# Designing a minibinder against a putative pre-16S rRNA nuclease

How does a small helical protein cover a surface where hydrophobic patches lie among charged and polar groups? Burying nonpolar side chains is generally favorable, but any polar group stripped of water along the way needs a new partner. Our target, a putative pre-16S rRNA nuclease from Actinomycetes, poses this problem across a site built from helices, strands and loops.

Target sequence: MRTGARIAVDVGEVRVGVARSDSAGILATPVGTFQRHKDDFSAVISLVHELDALEVIVGLPLNMDGSEGKSAKNARRWARRVARRIYPVSVRLVDERLSTVSAHSLLHQAGRKEITHRSVIDQVAAVIILESALAQERSTLAPPGELVEIQEN

Starting minibinder, 90 residues: MLPFAELFREYLRASPEALASYRERYRRASESGRAGELERRKRAAARAAGLDPSRPFLELSDEEAVEVLAYFVDGVLQSPEGRAFQARLQ

Nothing here was measured: the structures and the effects on binding are all computational predictions. Each step makes one mutation in the current lead, meaning the best design so far, and compares the variant with it.

## Step 1: E6L

Glu6, in the binder's first helix, forms a salt bridge with target Arg112. With leucine in its place, predicted binding is about the same, and the starting design remains the current lead.

Leu6 gives up the ion pair and rests against target Ile115. The nonpolar contact may offset the loss, or the salt bridge may contribute little to begin with.

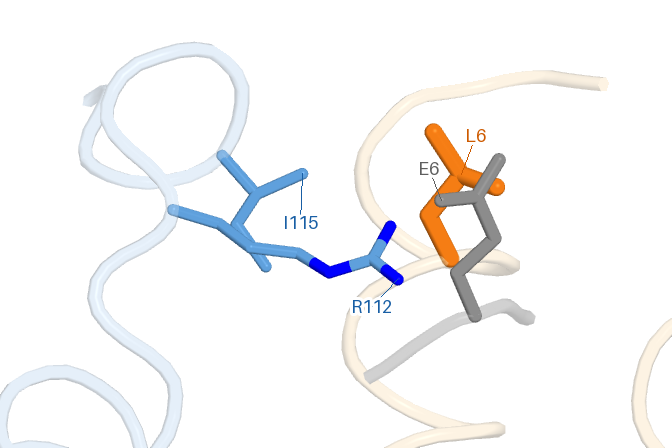
E6L with target Arg112 and Ile115, showing the old side chain in gray, the new one in orange and target residues in blue. In every panel, a dashed line is a polar contact in that particular model; the text follows the consensus of the predictions, so the two can differ.

## Step 2: E17Y

In the binder's second helix, Glu17 only grazes target Thr100. A tyrosine here leaves the design about as likely to bind, by the model, and is not kept.

Tyr17 makes fuller contact with Thr100, while binder Glu10 loses touch with target Ala110. An added contact need not bring a net gain.

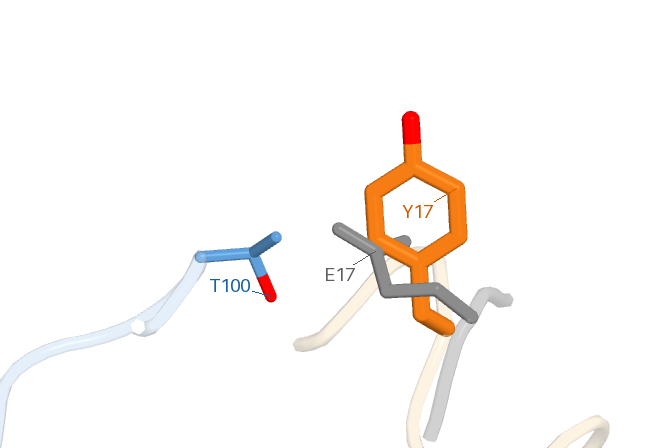
E17Y beside target Thr100.

## Step 3: Y22W

Tyr22, also in helix 2, lies against target Leu27 and Glu131, with hydrogen bonds to Glu131 and the backbone of target Ala28. Changing it to tryptophan makes little difference to predicted binding, so tyrosine stays.

Trp22 preserves the packing and the bond to Glu131 but loses the backbone bond. Elsewhere, binder Ala14 meets target Val101, and binder Glu10 leaves target Ala110. Either aromatic side chain seems adequate, perhaps because both combine a broad face with a hydrogen bond donor.

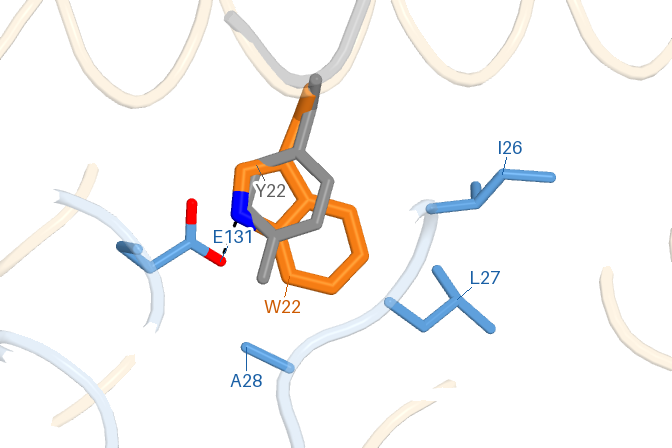
Y22W among target Ile26, Leu27, Ala28 and Glu131.

## Step 4: E17A

We return to binder Glu17 and its marginal contact with target Thr100, this time substituting alanine. Predicted binding is essentially unchanged, and the current lead stands.

Ala17 has no lasting contact with the target, and binder Glu10 again parts from target Ala110. Trimming a side chain to a methyl group tests what the rest of it contributes, and here that appears to be little.

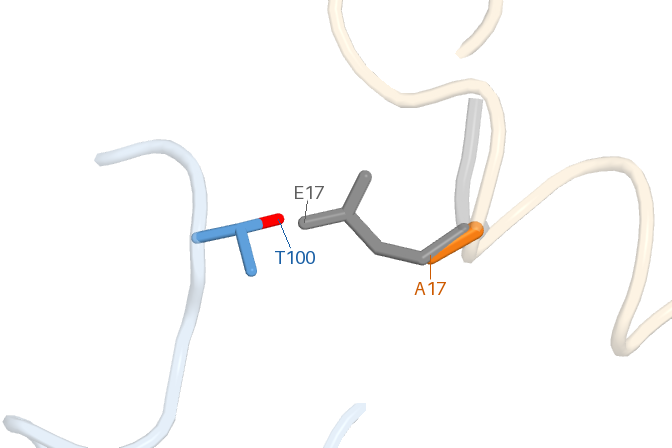
E17A with target Thr100.

## Step 5: R34K

Arg34, in binder helix 3, has no consistent partner on the target. The lysine variant is about as likely to bind as the current lead, by the model, and is set aside.

Lys34 just brushes target Thr3. Exchanging one long, positive side chain for another at the edge of the interface probably alters too little to matter.

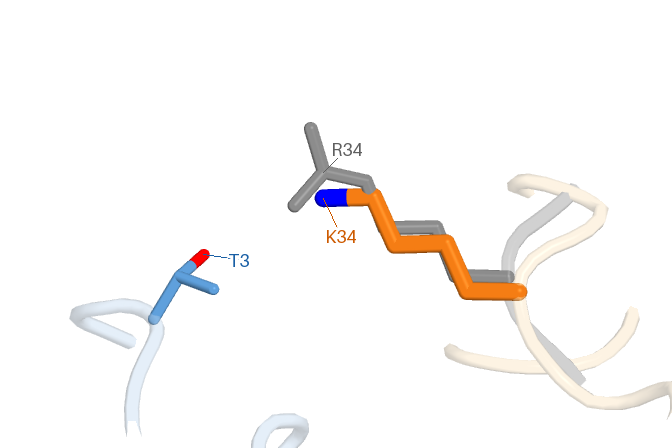
R34K near target Thr3.

## Step 6: R88H

Arg88, in binder helix 5, makes a salt bridge with target Glu50. When it becomes histidine, predicted binding is far weaker, so arginine is retained.

The model cannot place this variant on the target with confidence, leaving no reliable new contacts to inspect. Histidine is shorter than arginine and mostly uncharged at neutral pH, so a reasonable inference is that this position needs a positive charge that can reach Glu50.

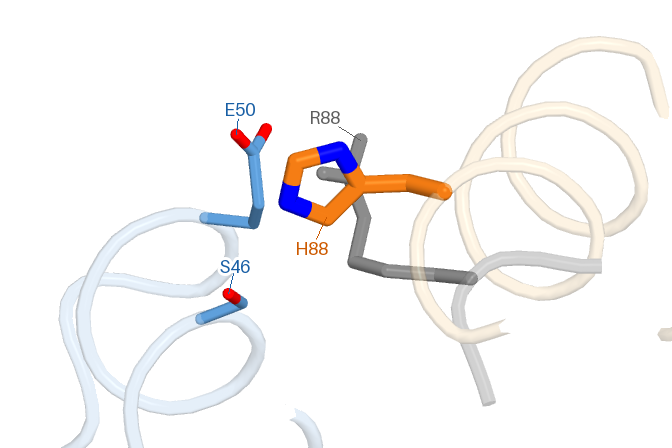
R88H with target Ser46 and Glu50.

## Step 7: E17S

Serine now replaces binder Glu17, the helix 2 residue that skims target Thr100. Predicted binding holds about level, and the mutation is not carried forward.

Ser17 makes no persistent target contact, although binder Phe8 picks up target Leu27. Since glutamate, tyrosine, alanine and serine all fare alike, this position seems indifferent to a wide range of size and polarity.

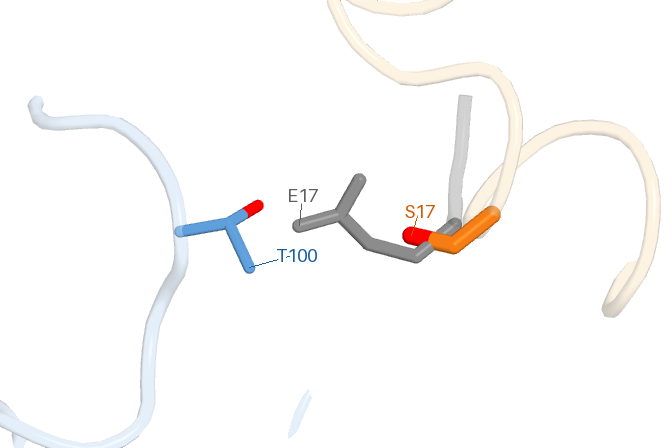
E17S alongside target Thr100.

## Step 8: F4E

Phe4, in binder helix 1, sits against target Pro30, Gln123, Val124 and Val127. Replacing the ring with glutamate makes predicted binding much stronger, and this variant becomes the current lead.

Glu4 still touches Pro30 and Gln123, exchanges the two valines for target Val120, and forms a hydrogen bond with Gln123. Its neighbors adjust too: binder Pro3 gains target Val120, binder Leu7 trades target Leu107 for Ile121, and binder Glu10 leaves target Ala110. A carboxylate can accept a hydrogen bond from a glutamine amide far better than a phenyl ring can. That bond, together with the repacking along the helix, plausibly explains the gain.

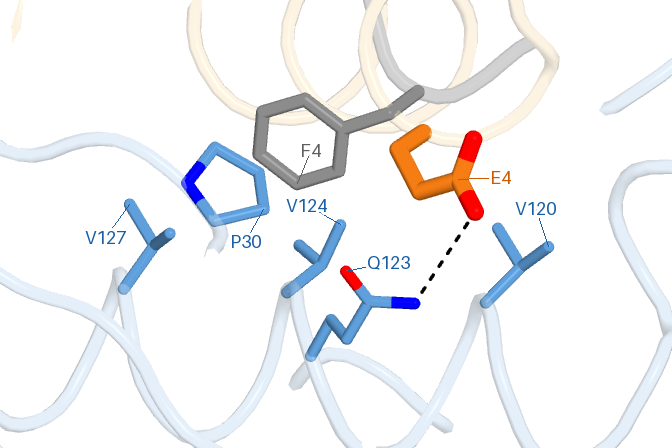
F4E with target Pro30, Val120, Gln123, Val124 and Val127.

## Step 9: P3S

Next door in helix 1, Pro3 contacts target Ile115 and Val120. With serine here, the design is far less likely to bind, by the model, and proline stays.

Ser3 finds no stable partner, and the binder shifts on the target. Binder Glu4 loses target Val120 and its hydrogen bond to Gln123, while binder Leu7 and Phe8 take up other contacts. Proline offers a nonpolar ring and a constrained backbone, and both may help to seat the start of this helix.

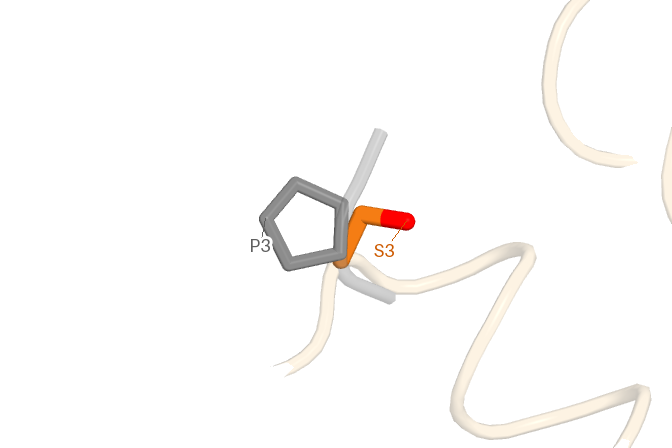
P3S, with the earlier binder superimposed on the variant and no target residue near enough to draw.

## Step 10: R28A

Arg28, in binder helix 2, lies against target Arg138, bringing two positive charges close together. Mutation to alanine gives stronger predicted binding. The current lead now carries both F4E and R28A.

Ala28 still touches Arg138, so relief of charge repulsion is the likely reason. Binder Arg25 and Arg34 also gain hydrogen bonds to the target backbone, at Gly25 and Met1 respectively. Some contacts disappear, including the hydrogen bond from binder Tyr22 to target Glu131, but apparently at an affordable cost.

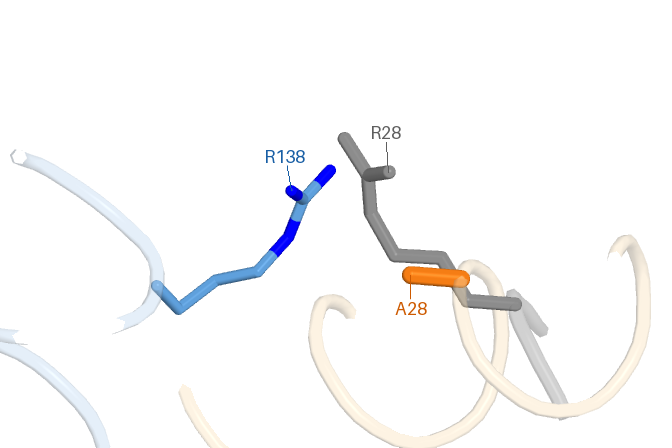
R28A next to target Arg138.

## Step 11: F85K

Phe85, in binder helix 5, nestles against target Val31, Leu47, Glu50 and Leu51. Substituting lysine leaves predicted binding much weaker, and the mutation is dropped.

Although Glu50 might seem a natural partner, Lys85 holds no steady contact with it or any other target residue. The binder moves, and even its distant Pro3 and Glu4 lose their hold on target Val120. This patch is mostly hydrocarbon and probably cannot repay the cost of taking a charged amine out of water.

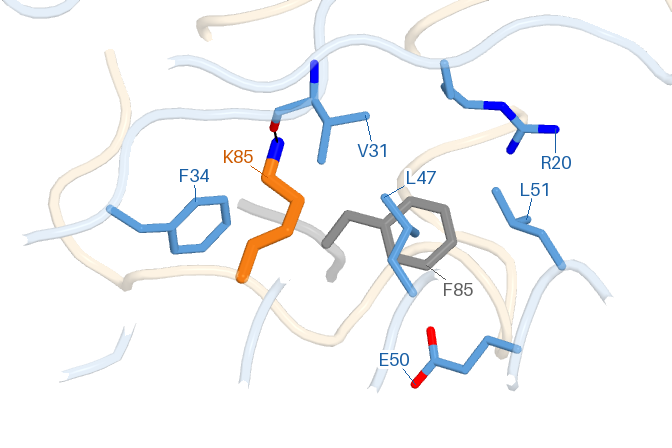
F85K with target Arg20, Val31, Phe34, Leu47, Glu50 and Leu51.

## Step 12: A29Y

Ala29, in binder helix 2, touches Ile26 in a target loop. Enlarging it to tyrosine has no appreciable effect on predicted binding, so the current lead keeps alanine.

Tyr29 retains Ile26 and extends to target Ala24, while binder Arg34 loses its hydrogen bond to the backbone of target Met1. There seems to be room for a ring, but the gain and the loss may cancel.

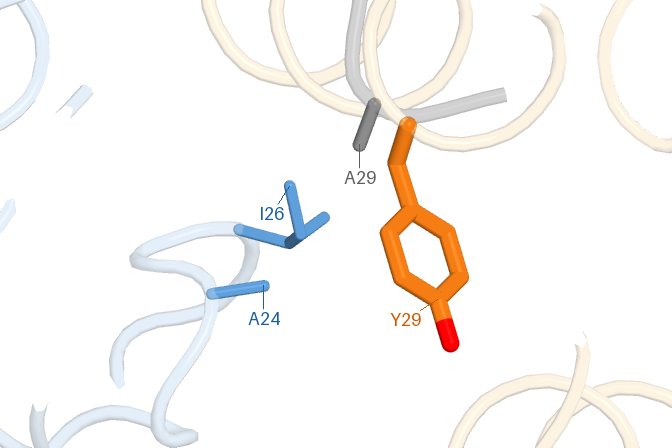
A29Y beside target Ala24 and Ile26.

## Step 13: F85L

Binder Phe85, still in contact with target Val31, Leu47, Glu50 and Leu51, now becomes leucine. By the model, this design is more likely to bind, and it takes over as the current lead.

Leu85 lets go of Val31 but keeps the other partners. Binder Leu89 now reaches target Leu47, and binder Glu17 forms a hydrogen bond with target Thr100. Taken with the lysine result, this suggests that the patch prefers a nonpolar side chain, and that a smaller, branched one lets helix 5 settle better than a flat ring does.

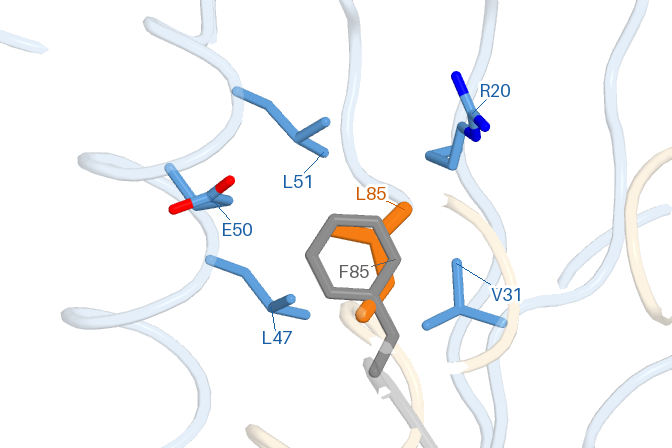
F85L with target Arg20, Val31, Leu47, Glu50 and Leu51.

## Step 14: E81R

One turn earlier in helix 5, Glu81 forms a salt bridge with target Arg20. Reversing the charge with arginine makes the design far less likely to bind, by the model, so glutamate remains.

Arg81 pairs with target Glu50 instead, and the binder changes position, losing the contacts of its Pro3 and Glu4 with target Val120 and the hydrogen bond to target Gln123. Repulsion from Arg20 and attraction to Glu50 may both drive the move. A new salt bridge is a poor bargain if it disturbs the rest of the interface.

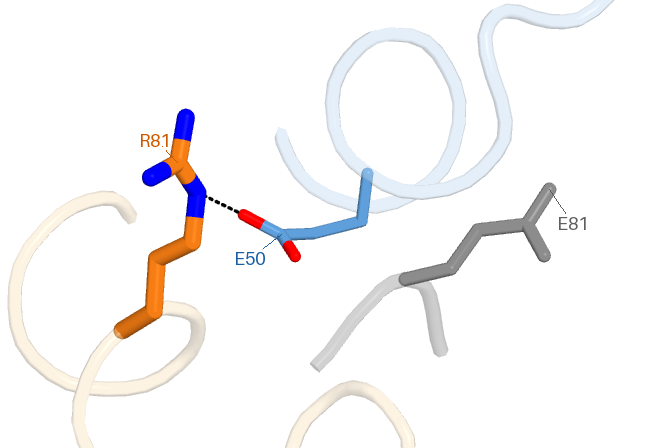
E81R with target Glu50, the earlier binder superimposed on the variant.

## Step 15: R88K

In the current lead, Arg88 lies against target Glu50, forms a salt bridge with it, and donates a hydrogen bond to target Ser46. Predicted binding with lysine is about equal, and the mutation is not adopted.

Lys88 keeps the salt bridge and touches Ser46 without the hydrogen bond. Set beside the histidine variant, this suggests that a positive charge on a long side chain matters more than arginine's particular geometry.

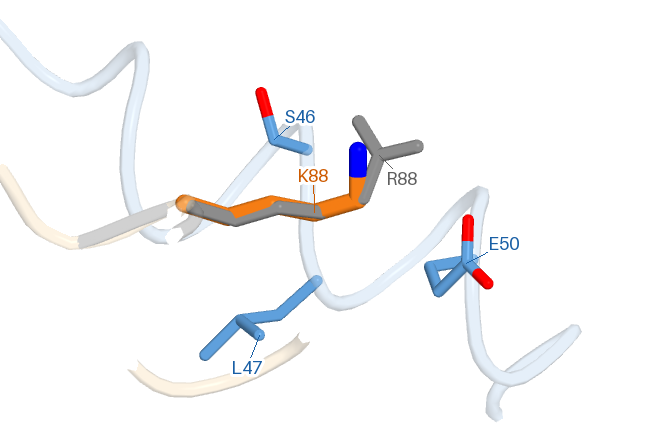
R88K with target Ser46, Leu47 and Glu50.

## What this target wants from a binder

The best design overall is the one from step 13, which combines F4E, R28A and F85L. Its predicted binding is far stronger than that of the starting design, and its interface is modelled with confidence.

Final sequence: MLPEAELFREYLRASPEALASYRERYRAASESGRAGELERRKRAAARAAGLDPSRPFLELSDEEAVEVLAYFVDGVLQSPEGRALQARLQ

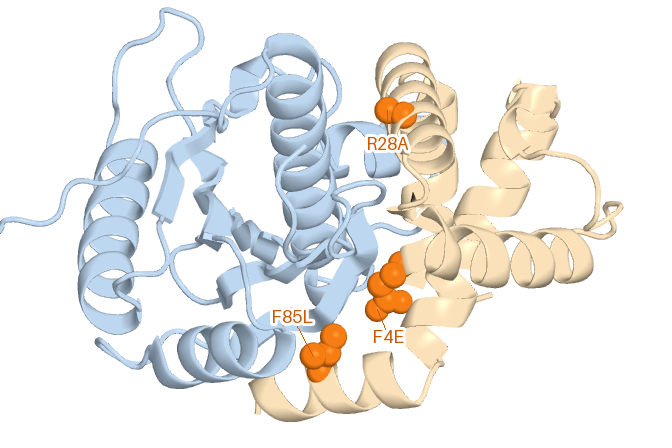
The final complex, with the target in pale blue, the binder in pale orange, and the side chains from F4E, R28A and F85L as orange spheres.

The predictions are most sensitive near the two ends of the binder chain. In helix 1, they favor proline at position 3 against target Val120, and glutamate at 4 as a hydrogen bond partner for target Gln123. In helix 5, they favor an acid at 81 for target Arg20, a long positive side chain at 88 for target Glu50, and between them a nonpolar residue at 85, preferably leucine, against target Leu47 and Leu51.

In helix 2, the predictions favor a small, neutral residue at 28, opposite target Arg138. Either aromatic tried serves at 22, and binder positions 6, 17, 29 and 34 tolerate the substitutions tested. By the model, the things to avoid are positive charges facing the target's arginines, a charge on the hydrophobic patch beneath position 85, serine in place of Pro3, and loss of the positive charge at 88.